# Side-chain recognition of ribosomal protein uL29 by an antibody Fv

The target was large ribosomal subunit protein uL29 from Candidatus Jorgensenbacteria.

Target sequence: MKKKDLHAYREKPIPEIEKEIRESRARLEVLTFDLAGGKVKNIREVRAVKKTIAQLLTLRQARGGGGEQH

Starting Fv, numbered sequentially along each chain: VH: QVQLQQSGAELARPGASVKLSCKASGYLFFFSYIQWLKQRPGQGLEWIGAISLYDDSTKFTQKFKDKATLTADKSSTTAYMQLSSLASEDSAVYYCARSWPTVYYFEYWGQGTTLTVSS VL: QAVVTQESALTTSPGETVTLTCRSSTGAITTGQYANWVQEKPDHLFTGLIGGTSNRLPGVPARFSGSLIGDKAALIITGAQTEDEAIYFCALEYNDLQVFGGGTKLTVL

Structure prediction before any mutation:
Amino acid sequence: MKKKDLHAYREKPIPEIEKEIRESRARLEVLTFDLAGGKVKNIREVRAVKKTIAQLLTLRQARGGGGEQH
Amino acid sequence: QVQLQQSGAELARPGASVKLSCKASGYLFFFSYIQWLKQRPGQGLEWIGAISLYDDSTKFTQKFKDKATLTADKSSTTAYMQLSSLASEDSAVYYCARSWPTVYYFEYWGQGTTLTVSS
Amino acid sequence: QAVVTQESALTTSPGETVTLTCRSSTGAITTGQYANWVQEKPDHLFTGLIGGTSNRLPGVPARFSGSLIGDKAALIITGAQTEDEAIYFCALEYNDLQVFGGGTKLTVL
């Protein structure tokens, strides 16, 4: 997720951020299944989804008042 | 949740081009794809192709590779399909549909855009 | 190139279980084709029912289920209702492309 998009997510309700994390993890599972099944997939999408999950987890942690560490 | 709003009906002459739009509103998964489908009167559905809203990558059925061009505007969450070199067989209702993030490729549908190609 | 084949029409009665099938010209359908089921009601009202062979979309009644049966994908309606009268499309993925079947017209008498 690029800096502009991540900035837009700072103002979103926590439930929306959590929904995006769940959807991104579900998408990563499908992409991983396709790779294991021998389908040549866009590796850039795999990397982009992983990066987005990490970015959103960091954003959620910062808004949770710093009590939740990872 | 997600709503897909398509552009209005189009009337075109043979040989012309048209550009159809599909605007997504509400919650939209960041890595969403917009699918495009064709339905001729009294016929079933034909899959045209898809575009990713996050990186603009496209996929097409072979039949439509030289007929259709897919683009997207991420800032307005709008996908576009341009149909070129129009002929009478291009007269149809065209649908957009959104992929759910796992394996639900056709969860939410637009209302359709009717294209009529006549001389 | 692949052809997806469905029954052209089926008739059932309220309360009965009906099974709609989807066959691939390339061989047995696996989970790797991510079978989808879509309902078309009058005035071109399209609604997704099932994705990824068996995953019911949110808000879809529990009487709809999807599975693989033998070499085919199946949509099973357990306890059909009169409002289930519609056209049902199957879609299968081949090499990241989608192919739709011709649709099954379900009549509920």

All structures and binding effects described here were computed, not measured.

## 1. Heavy F29→R + F31→Y + P101→T

In the starting design, the first parent, heavy F29 lay against target E20, E23, S24 and R27. Heavy F31 covered target A48, V49 and T52, and heavy P101 rested on target E23.

The variant was predicted to bind far more weakly and was not kept. It could not be placed reliably on the target. Making all three side chains more polar may have spoiled their packing, but their separate effects were unknown.

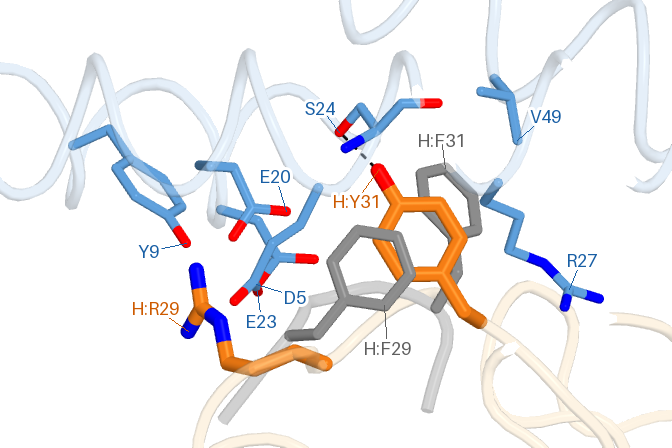
Heavy F31→Y and F29→R near target E20, E23, R27 and V49, with old side chains gray, new ones orange and target residues blue. These views use one predicted model apiece and draw its polar contacts as dashes; the text counts only contacts that most of the models share.

## 2. Heavy F31→D + Y33→R + Y54→T

Heavy F31 occupied the largely nonpolar patch around target V49. Heavy Y33 and Y54 both hydrogen-bonded to target E45, and Y54 also packed against it.

A large predicted loss left the parent in place. No dependable model of the complex emerged. Aspartate is costly to bury against nonpolar groups, and the removal of three aromatic rings plausibly added to the damage.

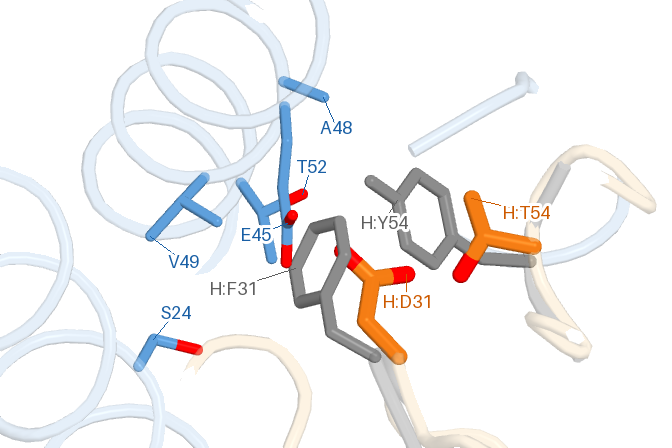
Heavy F31→D and Y54→T near target E45, A48, V49 and T52, with the variant laid onto the parent's pose.

## 3. Heavy F30→G + Y54→W + light T31→S

Heavy F30 packed against target M1 and D5 while its backbone hydrogen-bonded to target E20. Heavy Y54 engaged target E45, and light T31 only grazed target F33.

Predicted binding was much weaker, and the variant was dropped. Its position on the target was uncertain. Glycine removes the ring at heavy 30 and loosens the backbone, a possible cause that this combination could not isolate.

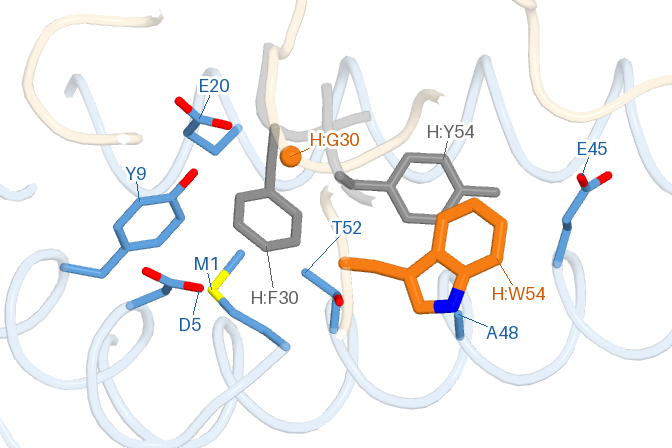
Heavy Y54→W and F30→G near target M1, D5, E20, E45 and A48.

## 4. Heavy Y54→G + light G32→D + Q33→N

Heavy Y54 supplied packing and a hydrogen bond at target E45. The backbone of light G32 hydrogen-bonded to target K39, whereas light Q33 had no lasting contact.

This variant was predicted to bind far more weakly, so the parent stayed. No clear binding mode was found. Losing the tyrosine may have mattered, as may crowding the light-chain loop with a side chain where glycine had been.

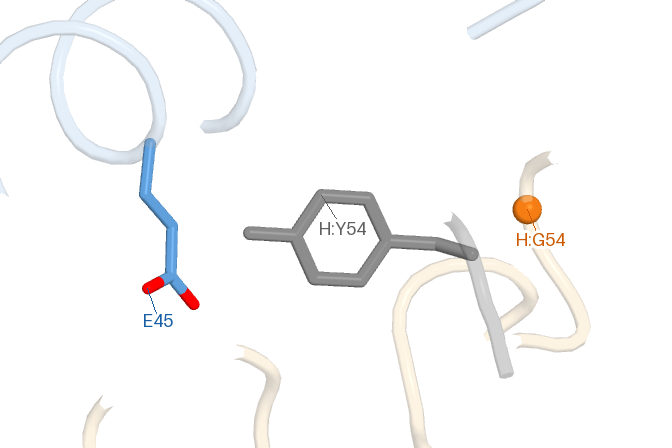
Heavy Y54→G beside target E45.

## 5. Heavy P101→A

Heavy P101, in CDR-H3, pressed against target E23.

Alanine brought a predicted loss and was not retained. The model gave no trustworthy contacts for it. Proline offers a small nonpolar surface and restricts the backbone, so the substitution probably cost packing, loop rigidity or both.

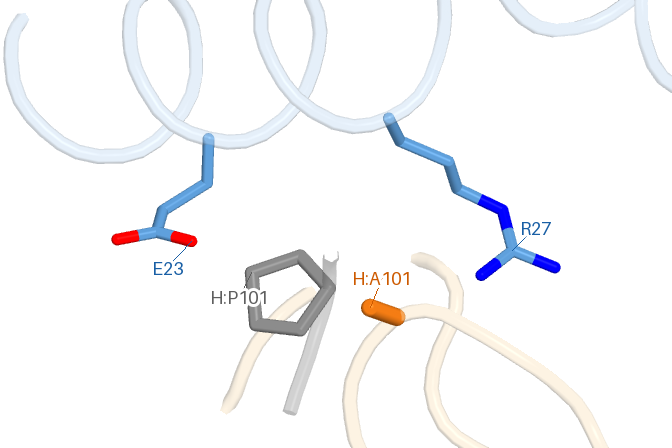
Heavy P101→A near target E23 and R27.

## 6. Heavy Y54→W + T102→Q + Y104→D

Heavy Y54 was hydrogen-bonded to target E45, and heavy T102 lay on target A26. Heavy Y104 made no consistent contact.

The variant was predicted to bind more tightly and became the parent. Heavy W54 spread across target R44, E45 and A48, heavy Q102 reached target V30 as well as A26, and heavy D104 formed a salt bridge with target K41. Broader packing and a new charge pair could each have helped. Y54→W had also appeared in variant 3, so it was no guarantee of a gain.

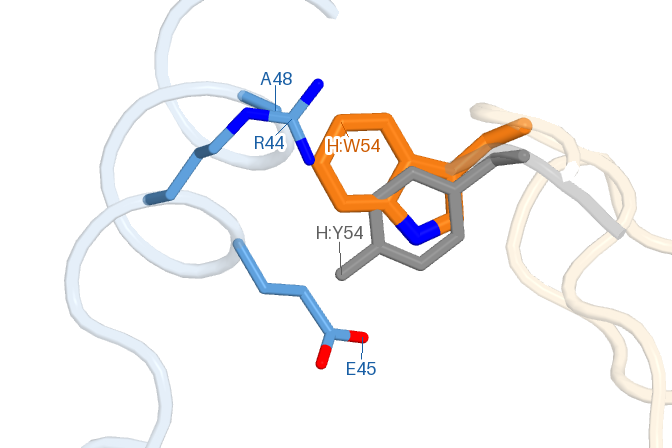
Heavy Y54→W beside target R44, E45 and A48.

## 7. Heavy L28→D + F29→Y + F31→H

Heavy L28 brushed target E20. Heavy F29 lay along the target helix from E20 to R27, and heavy F31 sat on target A48, V49 and T52.

The result was a large predicted loss, and none of the substitutions was kept. The complex could not be modelled with confidence. Aspartate may have been repelled by target E20, while tyrosine and histidine preserved rings but introduced polar atoms that might have lacked partners.

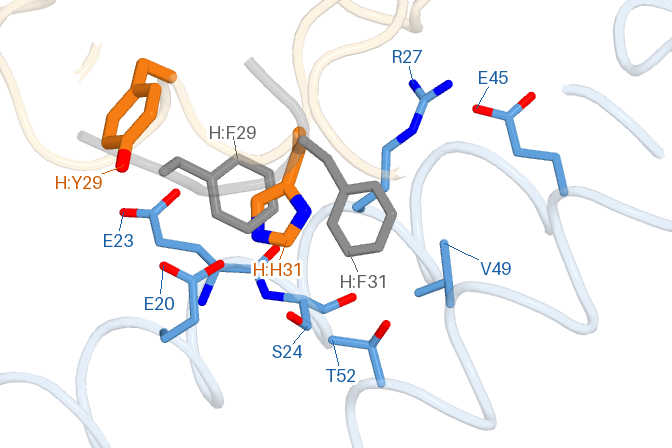
Heavy F31→H and F29→Y near target E20, E23, R27, V49 and T52.

## 8. Heavy V103→H

Heavy V103 had no steady contact with the target.

Predicted binding was essentially unchanged, and the parent kept its valine. Histidine likewise found no regular partner, which probably explained why the exchange mattered so little in this loop.

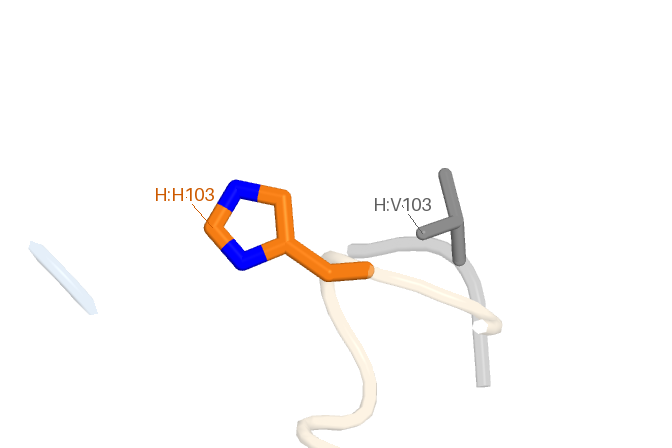
Heavy V103→H, with no target residue close enough to be drawn.

## 9. Heavy F30→V + W54→Y + light Y34→L

Heavy F30 covered target M1 and D5, and heavy W54 covered target R44, E45 and A48. Light Y34 hydrogen-bonded to target D34 and packed against D34 and K39.

The variant was set aside, being predicted to bind much more weakly. Its placement was unreliable. Each side chain had become smaller, and leucine could not replace the tyrosine's hydrogen bond, so the cost may have been spread over several sites.

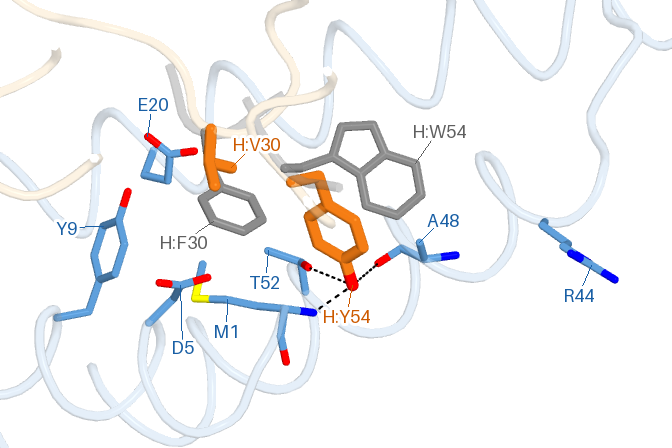
Heavy W54→Y and F30→V near target M1, D5, R44 and A48.

## 10. Heavy F30→W + W100→G + V103→H

Heavy F30 met target M1 and D5, with a backbone hydrogen bond to target E20. Heavy W100 leaned on target E23, and heavy V103 lacked a steady partner.

A predicted gain made this variant the parent. Heavy W30 kept the earlier contacts and added target Y9. Heavy G100 made no stable contact, but heavy H103 now packed against target V30 and hydrogen-bonded to target D34. Heavy Y27 also gained target E16, and heavy P101 gained target A26.

Histidine alone had been neutral in variant 8, so its new contacts evidently depended on the accompanying substitutions. Removing the bulky heavy W100 may have let CDR-H3 settle closer, although the larger ring at heavy 30 could also have contributed to the gain.

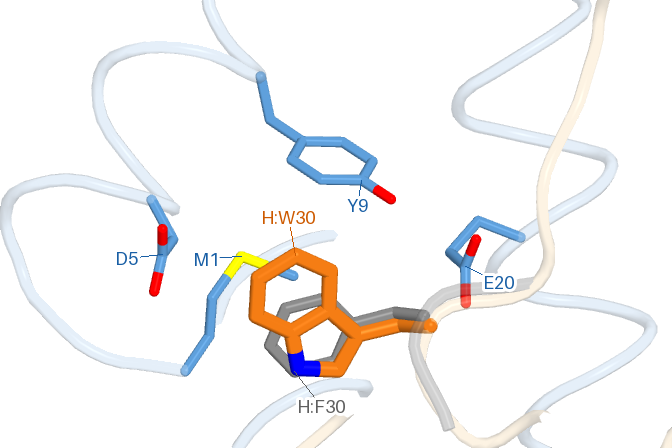
Heavy F30→W among target M1, D5, Y9 and E20.

## 11. Heavy Y27→E

Heavy Y27 stretched over target E16, K19, E20 and E23 and hydrogen-bonded to E20.

With glutamate, the Fv was predicted to bind more weakly, and tyrosine was retained. Heavy E27 formed a salt bridge with target K19 but also lay against the like-charged target E16. Heavy F29 lost contact with target E20, and heavy P101 with target A26. The salt bridge apparently could not repay the lost packing and the repulsion on this mostly acidic surface.

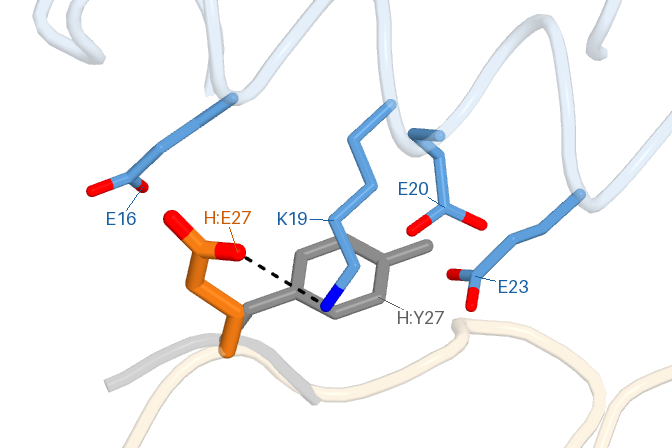
Heavy Y27→E near target E16, K19, E20 and E23.

## 12. Heavy L53→R

Heavy L53, in CDR-H2, did not regularly touch the target.

Arginine gave a predicted gain and was carried forward in the new parent. It only skimmed target Y9, while heavy F29 lost its packing against target E20. These contacts did not explain the improvement, though longer-range attraction to acidic target residues was one possibility.

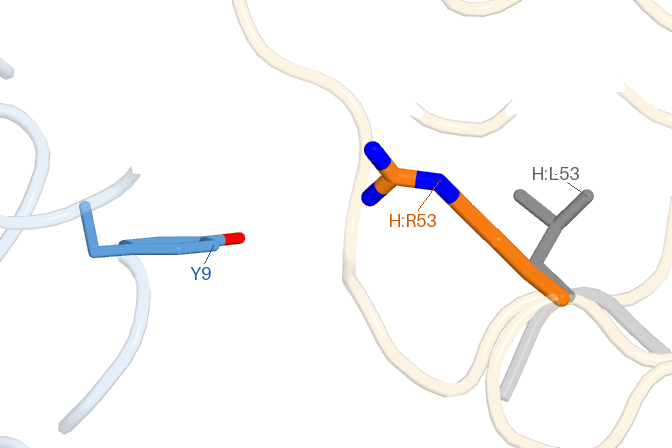
Heavy L53→R near target Y9.

## 13. Heavy F31→A

The ring of heavy F31 rested on target A48, V49 and T52.

Binding was predicted to be far weaker, and the parent was unchanged. The Fv shifted on the target, leaving heavy A31 in marginal contact with target E23. Heavy Y27 lost its hold on target E20, and heavy F29 left target E23.

New polar contacts appeared: a hydrogen bond from heavy Y33 to target E45, a salt bridge from heavy R53 to target E20, and a backbone hydrogen bond between heavy W54 and target M1. They did not compensate, suggesting that the phenyl ring anchored the whole arrangement.

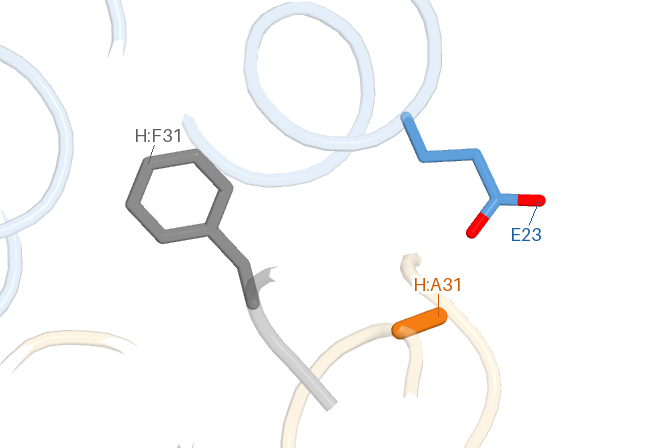
Heavy F31→A near target E23, with the old binder laid onto the new pose.

## 14. Heavy Y27→E + P101→N + H103→K

Heavy Y27 covered target E16, K19, E20 and E23. Heavy P101 packed against target E23, A26 and R27, with a backbone hydrogen bond to R27. Heavy H103 engaged target V30 and D34.

The combination produced a large predicted loss and was discarded. No convincing bound structure resulted. Y27→E and replacement of heavy P101 had each been unfavorable alone, so their costs may have accumulated. The lysine's own effect remained unknown.

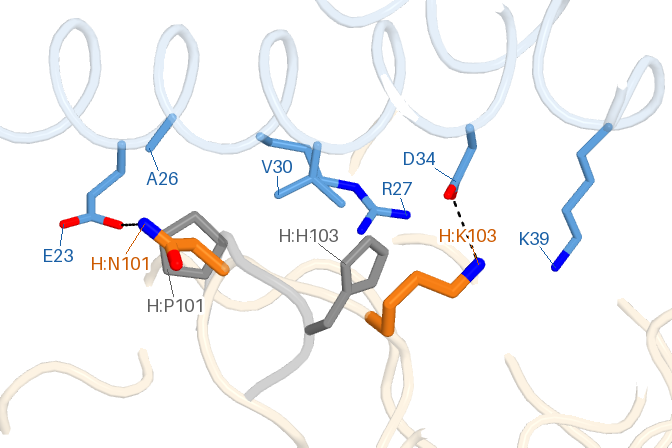
Heavy P101→N and H103→K near target E23, A26, R27, V30 and D34.

## 15. Heavy Y33→K + R53→L + D55→N

Heavy Y33 by now only grazed target R27 and E45, as heavy R53 did target Y9. Heavy D55 formed a salt bridge with target R44.

The variant was predicted to bind more weakly and did not replace the parent. None of the new side chains held a steady contact. Heavy P101 lost target A26 and R27, although heavy Y27 gained a hydrogen bond to target E23 and heavy F29 regained target E20. Removing the salt bridge and reversing the favorable substitution of variant 12 probably both contributed.

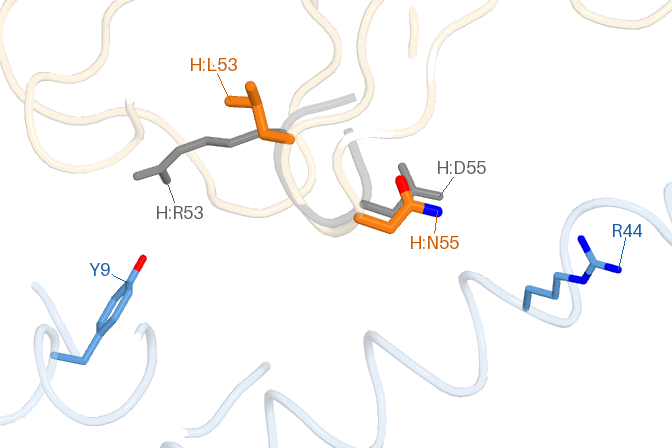
Heavy D55→N and R53→L near target Y9 and R44.

## 16. Heavy F31→L + Y33→F + P101→I

Heavy F31 occupied the patch around target V49, and heavy Y33 lightly touched target R27 and E45. Heavy P101 fitted against target E23, A26 and R27.

Predicted binding weakened greatly, and the parent stood. The bound arrangement was left in doubt. All three replacements were nonpolar, which suggested that hydrophobicity alone was insufficient: leucine lacks a flat ring, and isoleucine does not constrain a backbone as proline does.

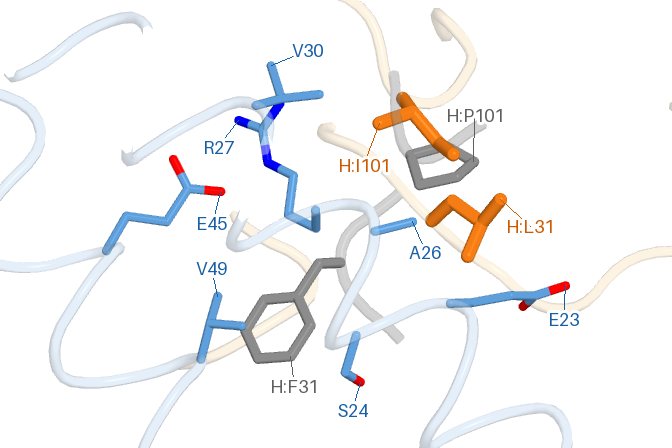
Heavy P101→I and F31→L near target E23, A26, R27, E45 and V49.

## The final design and what the target favored

Variant 12 was the best overall and was predicted to bind far more tightly than the start, with a confidently modelled interface. It carried heavy F30→W + L53→R + Y54→W + W100→G + T102→Q + V103→H + Y104→D and an unchanged light chain.

Final sequence: VH: QVQLQQSGAELARPGASVKLSCKASGYLFWFSYIQWLKQRPGQGLEWIGAISRWDDSTKFTQKFKDKATLTADKSSTTAYMQLSSLASEDSAVYYCARSGPQHDYFEYWGQGTTLTVSS VL: QAVVTQESALTTSPGETVTLTCRSSTGAITTGQYANWVQEKPDHLFTGLIGGTSNRLPGVPARFSGSLIGDKAALIITGAQTEDEAIYFCALEYNDLQVFGGGTKLTVL

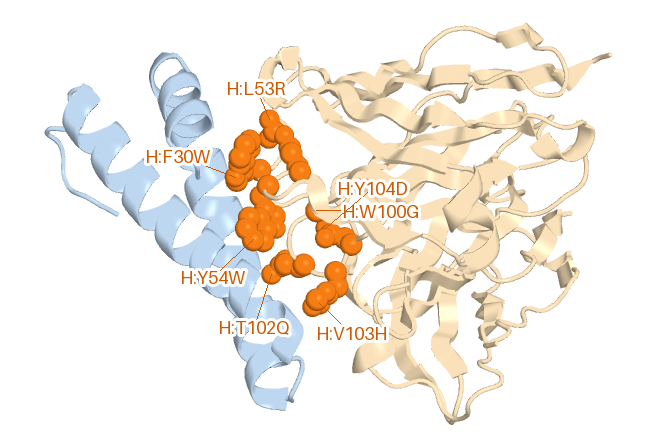
The final complex, with the target pale blue, the binder pale orange and side chains that differ from the start shown as orange spheres.

The predictions favored aromatic side chains in the first two heavy-chain loops. Heavy F31 on target A48, V49 and T52 had the strongest individual support, followed by heavy Y27 across target E16, K19, E20 and E23. Heavy F29 lay on target E23, S24 and R27. Tryptophans at heavy 30, on target M1 and D5, and heavy 54, on target R44, E45 and A48, were supported only within combinations.

In CDR-H3, the predictions favored proline at heavy 101 against target E23, A26 and R27. With glycine at heavy 100, heavy Q102 and H103 packed on target V30, and H103 joined light Y34 in hydrogen-bonding to target D34. Acidic side chains met the target's basic residues: heavy D55 paired with R44, light E93 with K39, and light D96 with K39 and K41. Arginine was preferred to leucine at heavy 53, for reasons that remained unclear.

The predictions argued against shrinking heavy F31, replacing heavy P101 or putting a negative charge at heavy 27. In the single substitutions at heavy 27 and 31, new salt bridges did not make up for the loss of a well-seated ring.